Side-chain changes in an antibody Fv against a Stenotrophomonas zinc-finger protein

The target is a transcription factor zinc-finger domain-containing protein from Stenotrophomonas, possibly just one domain of it. The site lies mainly along a helix bearing charged and aromatic side chains, with a neighbouring loop near the N-terminus.

Target sequence: MHPPNAFRIHAIQPLLARNGAIVRLDQLRSTCKSCGLRSSMTQDEGIKTSPLGTTLTCPACGATGLMDEVEIWHHWLEQCRRERMLALFDPAPDEPLEPDGPE

Starting Fv: VH: DVQLVESGGGLVQPGGSRKLSCSASGFTFSSYNMHWVRQAPEKGLEWVAYISYDGSYKYYADTVKGRFTISRDDPKNTLFLQMTSLRSEDTAMYYCVRVPVYPSPPWDYFWGQGTTLTVSS VL: DIVMTQATSSVPVTPGESVSISCRSSKSVLLIGDLYLLYWFLQRPGQSPQLLIYRASDRASGVPDRFSGSGSGTAFTLTISRLEAEDVGVYYCMQDLVPPFTFGAGTKLELK

In silico complex, binder last:
Amino acid sequence: MHPPNAFRIHAIQPLLARNGAIVRLDQLRSTCKSCGLRSSMTQDEGIKTSPLGTTLTCPACGATGLMDEVEIWHHWLEQCRRERMLALFDPAPDEPLEPDGPE
Amino acid sequence: DVQLVESGGGLVQPGGSRKLSCSASGFTFSSYNMHWVRQAPEKGLEWVAYISYDGSYKYYADTVKGRFTISRDDPKNTLFLQMTSLRSEDTAMYYCVRVPVYPSPPWDYFWGQGTTLTVSS
Amino acid sequence: DIVMTQATSSVPVTPGESVSISCRSSKSVLLIGDLYLLYWFLQRPGQSPQLLIYRASDRASGVPDRFSGSGSGTAFTLTISRLEAEDVGVYYCMQDLVPPFTFGAGTKLELK
Repeated sequence: MHPPNAFRIHAIQPLLARNGAIVRLDQLRSTCKSCGLRSSMTQDEGIKTSPLGTTLTCPACGATGLMDEVEIWHHWLEQCRRERMLALFDPAPDEPLEPDGPE
Repeated sequence: DVQLVESGGGLVQPGGSRKLSCSASGFTFSSYNMHWVRQAPEKGLEWVAYISYDGSYKYYADTVKGRFTISRDDPKNTLFLQMTSLRSEDTAMYYCVRVPVYPSPPWDYFWGQGTTLTVSS
Repeated sequence: DIVMTQATSSVPVTPGESVSISCRSSKSVLLIGDLYLLYWFLQRPGQSPQLLIYRASDRASGVPDRFSGSGSGTAFTLTISRLEAEDVGVYYCMQDLVPPFTFGAGTKLELK
């Protein structure tokens, strides 16, 4: 399972149940790989949740991606790790350190 | 049935190299983050390396950073640990470990049986 | 680094008694809400480790209900009620929230 090819994901905001299960994806900051648009998508504004998964649609060019619950969970976990690692150090003020991410 | 089978250990000279393999079966290997964990004789558990399910994040213990490389070959259901510049303190049982991941029940850590590496002249 | 401390290295035990094993983390291992990425493993003599408790308090599949985990913040406890002879071995706590991922040094239960 891999990130959607259509988007480079920068930040993710899932809604979680108390036990850590993903209820849905509330917000996603990303860059569209097709057109370069940097956007913050929300439910019904680029994000659509269905039984088949979470569909992402670029508001500029219409490029689409699909994320399943495993992909959402992994991105969010690594985001939490990055935030915690930065909190243990004194990071640069405006841009958290980004790992070598998937391309 | 879930299985993790490690191989590639044995006796190696100091300064030498060795590649450990872990063959996975009974689950969707490409959905799981993985660790290598080691245990020196008569000692506790020491985490060595981690690789995310898609290979995009890798972390290493400071004691092995720069000398060990974790990798995965998902079509072959195999996890690897490439070890170089081996030292006597790398002597240990090496375990392949499957990390629990939502939504893949059960939420368990699954351990292989291990392969022994001995670094001695 | 998050240091995991098991202050007691060995506990002599008798079957039928209850025993508690402590683990402290040097920093919080809380992911969100009350979900702690804190695990307990048992390594019986000659065997690989096996998971007993995940998320600080949830029993892994197949683990008897005499094993229970508790704790919050940075202090965690594994309790074994009505201990059986097969419960001897080394108990490790572990966190996998923040790299480097770390184990406690282990607490050995052994028969008196």

Binder residues are marked HC (heavy chain) or LC (light chain) and numbered sequentially along each chain, without an antibody numbering scheme. Unmarked residues are the target's. Every structure and outcome here is a computed prediction, and no binding has been measured. Each variant is built on the running best, initially the starting Fv.

The first variant changes HC Ser30, which grazes Met1, to Gly, and LC Phe101, which packs against Arg81, to Ala. Against the target, the pair makes for a much worse predicted binder and is dropped. Neither new residue keeps a steady contact, the pose shifts, and HC Tyr50 loses its hydrogen bonds to Glu78 and Arg81. Removing an aromatic face from beside an arginine is a plausible cause, though the changes are not separated.

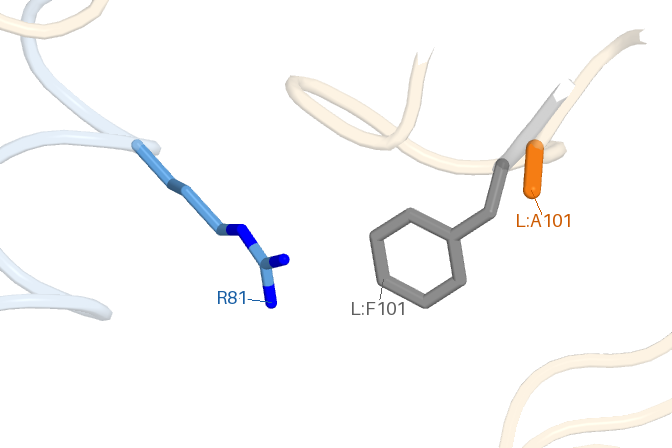
LC Phe101 to Ala beside target Arg81, with the old side chain gray, the new one orange and the target blue. In every panel, a dashed line is a polar contact in that particular model; a bond that most other predictions lack is treated as absent in the text.

Next, HC Ser56, resting on Pro102, becomes Asn, and LC Phe101, on Arg81, becomes Leu. What these changes do to predicted binding is weaken it greatly, and neither is kept. Both contacts vanish and the pose moves. Leucine is hydrophobic but has no ring to stack with arginine, which suggests that LC position 101 favors an aromatic, although HC Asn56 may contribute.

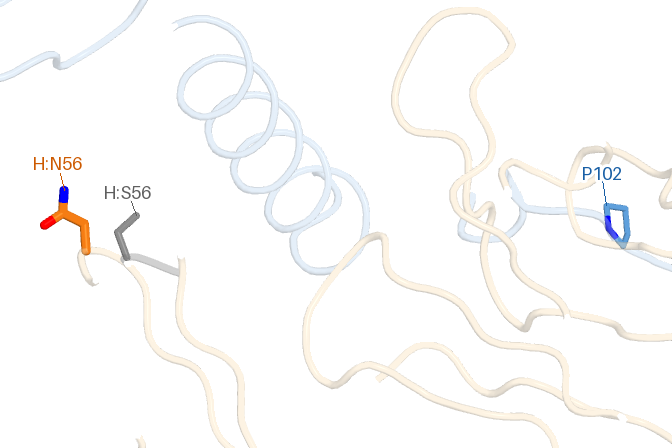
HC Ser56 to Asn, with target Pro102.

HC Asn33, hydrogen-bonded to His74, changes to Trp, while HC Tyr59, which bonds to and packs on Glu78, changes to Asn. Relative to the running best, this variant reduces modelled binding and is set aside. HC Trp33 keeps the His74 bond and adds packing on His74 and Glu78, but HC Asn59 only brushes Met85, and HC Tyr50 lets go of Arg81. The added packing may not repay the lost polar contacts.

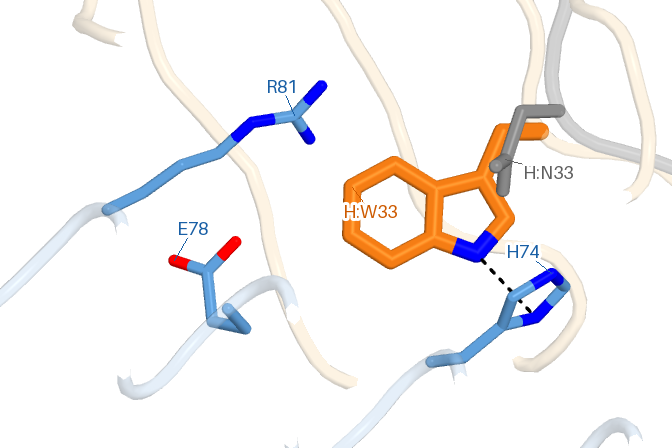
HC Asn33 to Trp, with target His74, Glu78 and Arg81.

HC Tyr57, lying against Glu78 and Pro99, changes to His. The result is an essentially unchanged predicted binder, so the tyrosine stays. The smaller ring still packs on Glu78, and the lost Pro99 contact seems to matter little.

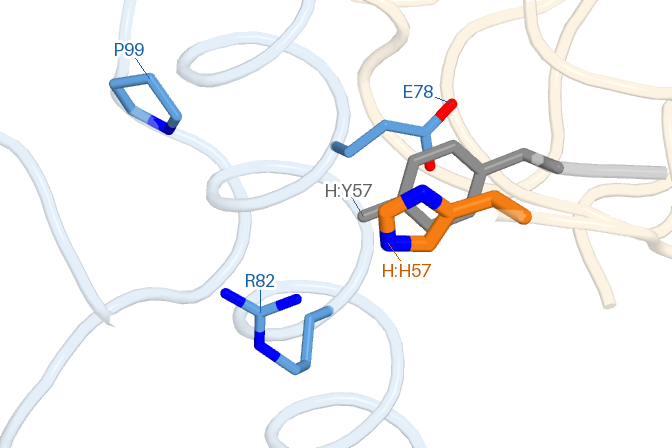
HC Tyr57 to His, with target Glu78, Arg82 and Pro99.

HC Asn33, the partner of His74, becomes Arg, and LC Asp34, salt-bridged to Arg18, becomes Gly. Together they are predicted to weaken binding sharply and are discarded. HC Arg33 packs on Trp73, His74 and Leu77 but brings positive charge close to Arg81, while LC Gly34 holds nothing steadily. Repulsion, the missing salt bridge or both could be responsible.

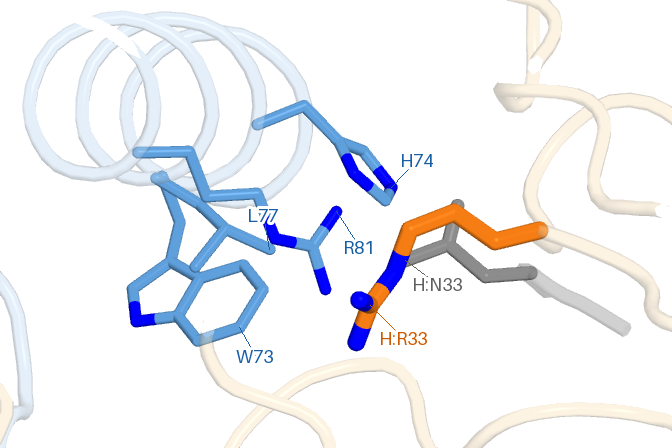
HC Asn33 to Arg, with target Trp73, His74, Leu77 and Arg81.

HC Ser104, with no steady contact, changes to Leu, and LC Val98, packed on Arg84, changes to Ile. This variant improves predicted binding and becomes the running best. HC Leu104 reaches Val70, LC Ile98 stays on Arg84, and HC Tyr57 gains a hydrogen bond to Arg82. Extra nonpolar surface may help, but neither change can take the credit alone.

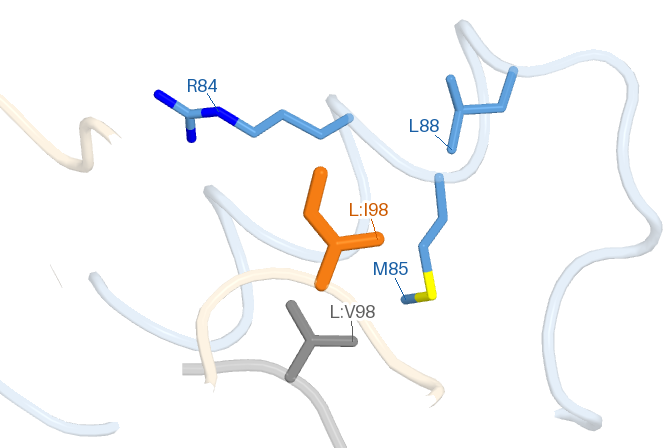
LC Val98 to Ile, with target Arg84, Met85 and Leu88.

HC Leu104, on Val70, changes to Asp, along with LC Leu35 to Ile, where the leucine lightly touches Arg18, Gly20 and Trp73. The pair makes for a worse modelled binder and is not kept. HC Asp104 gives up Val70 and sits near the like charge of Glu69, while LC Ile35 only skims Asn19 and Gly20. A carboxylate probably suits this partly nonpolar, partly acidic patch poorly.

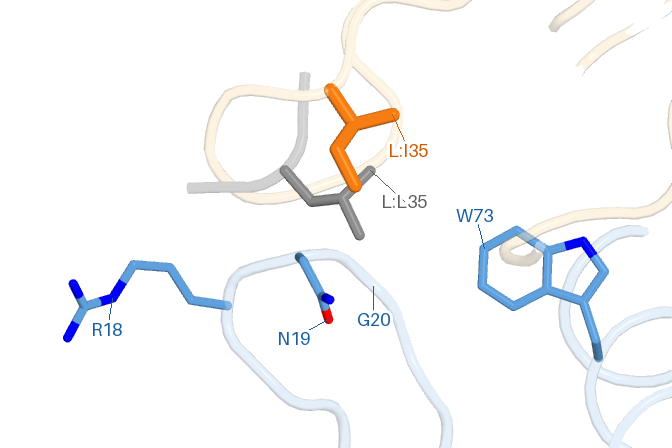
LC Leu35 to Ile, with target Arg18, Asn19, Gly20 and Trp73.

HC Leu104 to Asp, again at the Val70 contact, now comes with a change of LC Ile98, on Arg84, to Leu. The predicted effect is weaker binding, so the running best stands. HC Asp104 finds no steady partner, and LC Leu98 moves onto Arg81 and Met85 as LC Pro99 loses Arg81. The aspartate is a shared suspect in these two variants, but rearranged packing may also cost something.

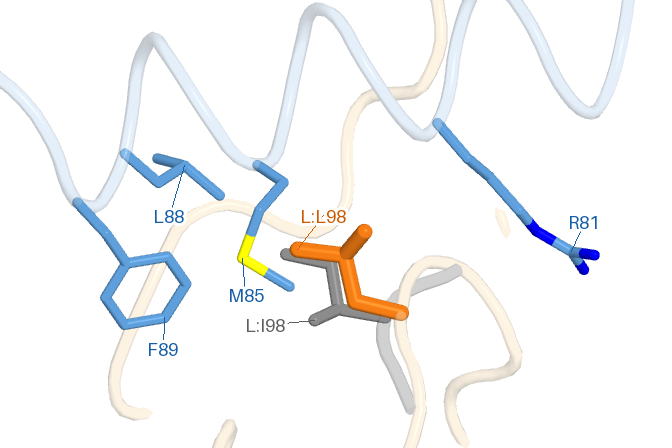
LC Ile98 to Leu, with the old binder laid onto the new pose and target Arg81, Met85, Leu88 and Phe89 drawn.

LC Ile32, packed on Trp76, changes to Ser. Relative to the running best, computed binding improves, and the serine is carried forward. It hydrogen-bonds to the Gly20 backbone and the pose shifts: LC Asp34 pairs backbone to backbone with Asn19, and LC Leu35 settles on Gly20. Some contacts go, including LC Leu31 on Trp73. A small polar residue appears to let CDR-L1 fit more closely against the target's loop.

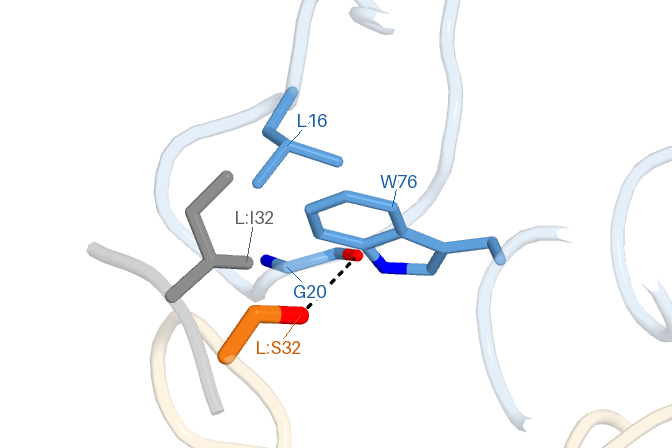
LC Ile32 to Ser, with target Leu16, Gly20 and Trp76.

HC Asp54, barely in contact with His2 and His74, becomes Glu, and LC Leu30, whose backbone bonds to Arg84, becomes Ala. These make for a worse predicted binder and are dropped. The Arg84 bond survives, but HC Glu54 has no steady contact, and in the shifted pose HC Tyr53 leaves His2 and Val70 while HC Ser56 leaves His74. A disturbed CDR-H2 may be the cost, though either change could cause it.

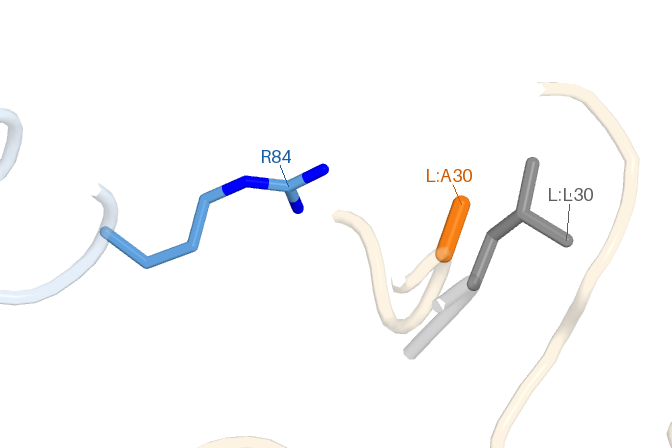
LC Leu30 to Ala, with target Arg84.

LC Asp58, which has no steady target contact, changes to Asn. The change is predicted to weaken binding and is not kept. The asparagine makes no steady contact either, yet the pose shifts and HC Ser56 and HC Tyr57 come off His74. No direct contact explains this result.

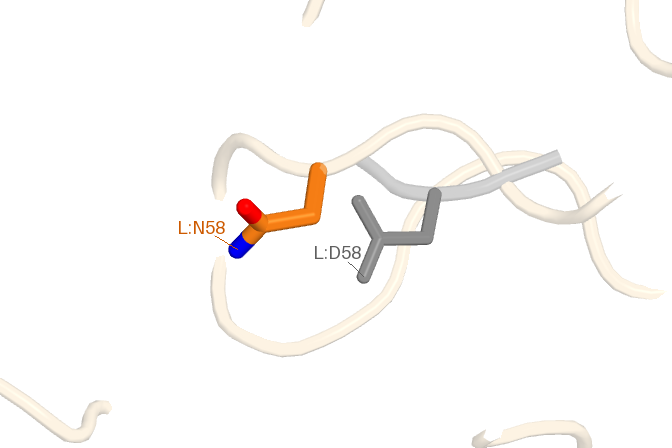
LC Asp58 to Asn, with no target residue close enough to draw.

HC Pro100, without a steady contact, changes to Asn, and LC Leu30, backbone-bonded to Arg84, changes to Tyr. The variant improves modelled binding and becomes the running best. Neither new side chain makes a steady target contact, and the Arg84 bond remains. The HC Val101 backbone now bonds to Trp73, HC Tyr102 to the Ile22 backbone and HC Tyr57 to Arg82, while HC Tyr50 releases Glu78 and Arg81. Replacing proline may let CDR-H3 settle differently, but the changes are not tested apart.

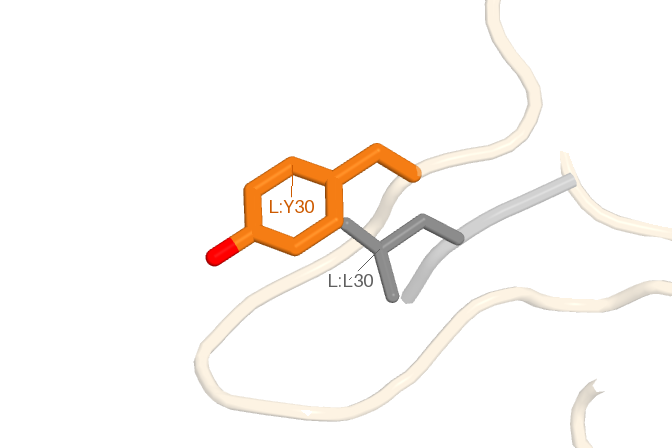
LC Leu30 to Tyr, with no target residue close enough to draw.

LC Lys27, resting on Leu88, changes to Arg. The predicted binder is about as good as before, and the lysine stays. Arginine packs on Leu88 too, so either long side chain seems to serve. HC Tyr57 loses its Arg82 bond at no evident cost.

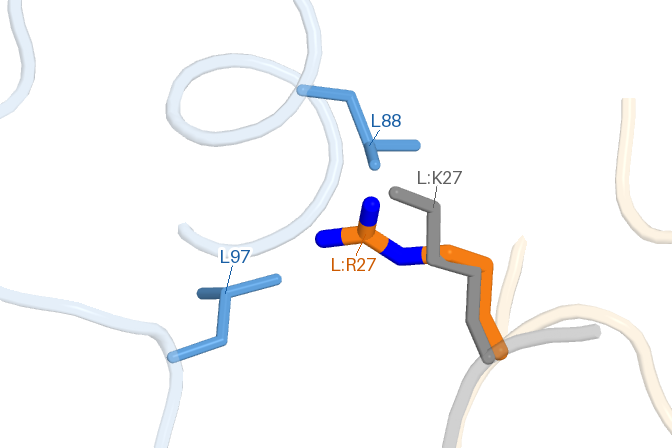
LC Lys27 to Arg, with target Leu88 and Leu97.

HC Tyr57, which packs on His74 and Glu78 and bonds to Arg82, becomes Thr, and LC Asp96, backbone-bonded to Arg81, becomes Gly. Predicted binding weakens greatly, and both are discarded. The model cannot place this Fv with confidence, so its contacts cannot be read. Since histidine is tolerated at HC position 57, losing the ring may matter, as may a more flexible CDR-L3.

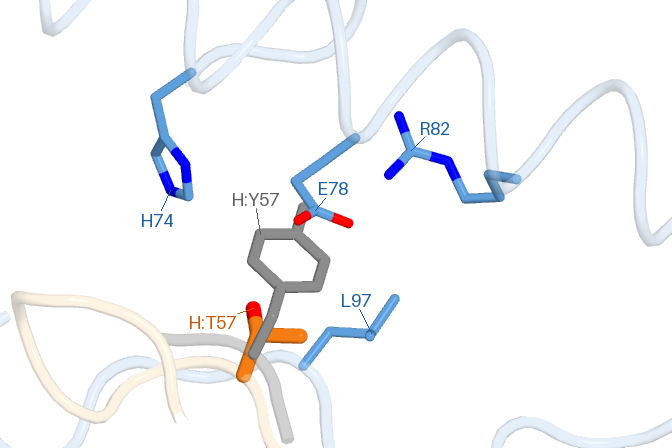
HC Tyr57 to Thr, with the variant laid onto the earlier design's pose and target His74, Glu78, Arg82 and Leu97 drawn.

HC Leu104, now packed on Ala21, returns to Ser, and LC Asp58, still without a steady contact, changes to Asn. Relative to the running best, this does essentially nothing to predicted binding, and neither change is adopted. Neither new residue engages the target. The leucine may be dispensable in this pose, and the earlier penalty for LC Asn58 may depend on its background.

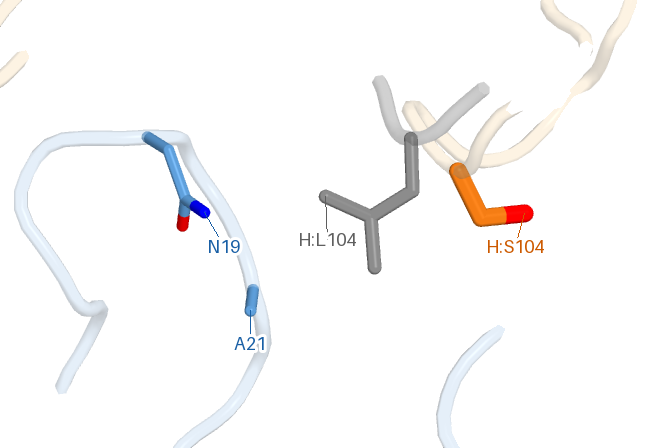
HC Leu104 to Ser, with target Asn19 and Ala21.

The best design overall carries HC Pro100 to Asn, HC Ser104 to Leu, LC Leu30 to Tyr, LC Ile32 to Ser and LC Val98 to Ile. It is predicted to bind far better than the start, with a confidently modelled interface.

Final Fv: VH: DVQLVESGGGLVQPGGSRKLSCSASGFTFSSYNMHWVRQAPEKGLEWVAYISYDGSYKYYADTVKGRFTISRDDPKNTLFLQMTSLRSEDTAMYYCVRVNVYPLPPWDYFWGQGTTLTVSS VL: DIVMTQATSSVPVTPGESVSISCRSSKSVYLSGDLYLLYWFLQRPGQSPQLLIYRASDRASGVPDRFSGSGSGTAFTLTISRLEAEDVGVYYCMQDLIPPFTFGAGTKLELK

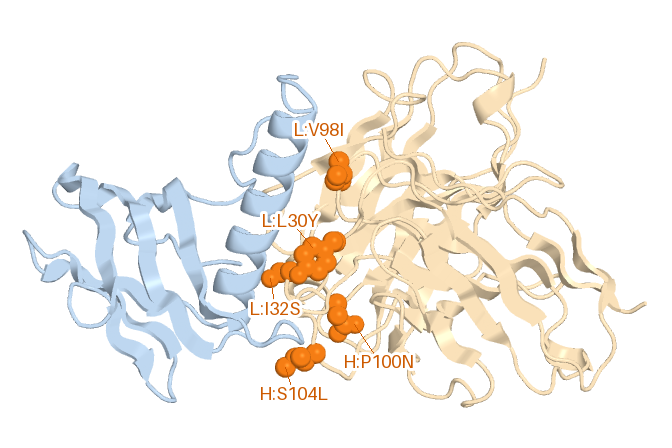
The whole final complex, with the target pale blue, the binder pale orange and side chains that differ from the start as orange spheres.

Along the target helix, the predictions favor aromatic and nonpolar packing edged with hydrogen bonds. HC Tyr102 and LC Leu31 cover Trp73 and its neighbours. Rings at HC positions 57 and 59 meet Glu78, while the short polar HC Asp54 and HC Ser56 bond to His74. Arg81 and Arg84 take hydrogen bonds from the light-chain backbone, with LC Phe101 against the former and LC Ile98 against the latter.

At the Arg18 to Ile22 loop, they favor a small polar residue at LC position 32, the only gain traced to a single change, and an acidic LC Asp34 facing Arg18. They allow Lys or Arg at LC position 27 and Leu or Ser at HC position 104. On the evidence of paired changes, they disfavor removing the rings at LC position 101 or HC positions 57 and 59, putting glycine in place of LC Asp34 or LC Asp96, and placing positive charge beside Arg81 or negative charge beside Glu69.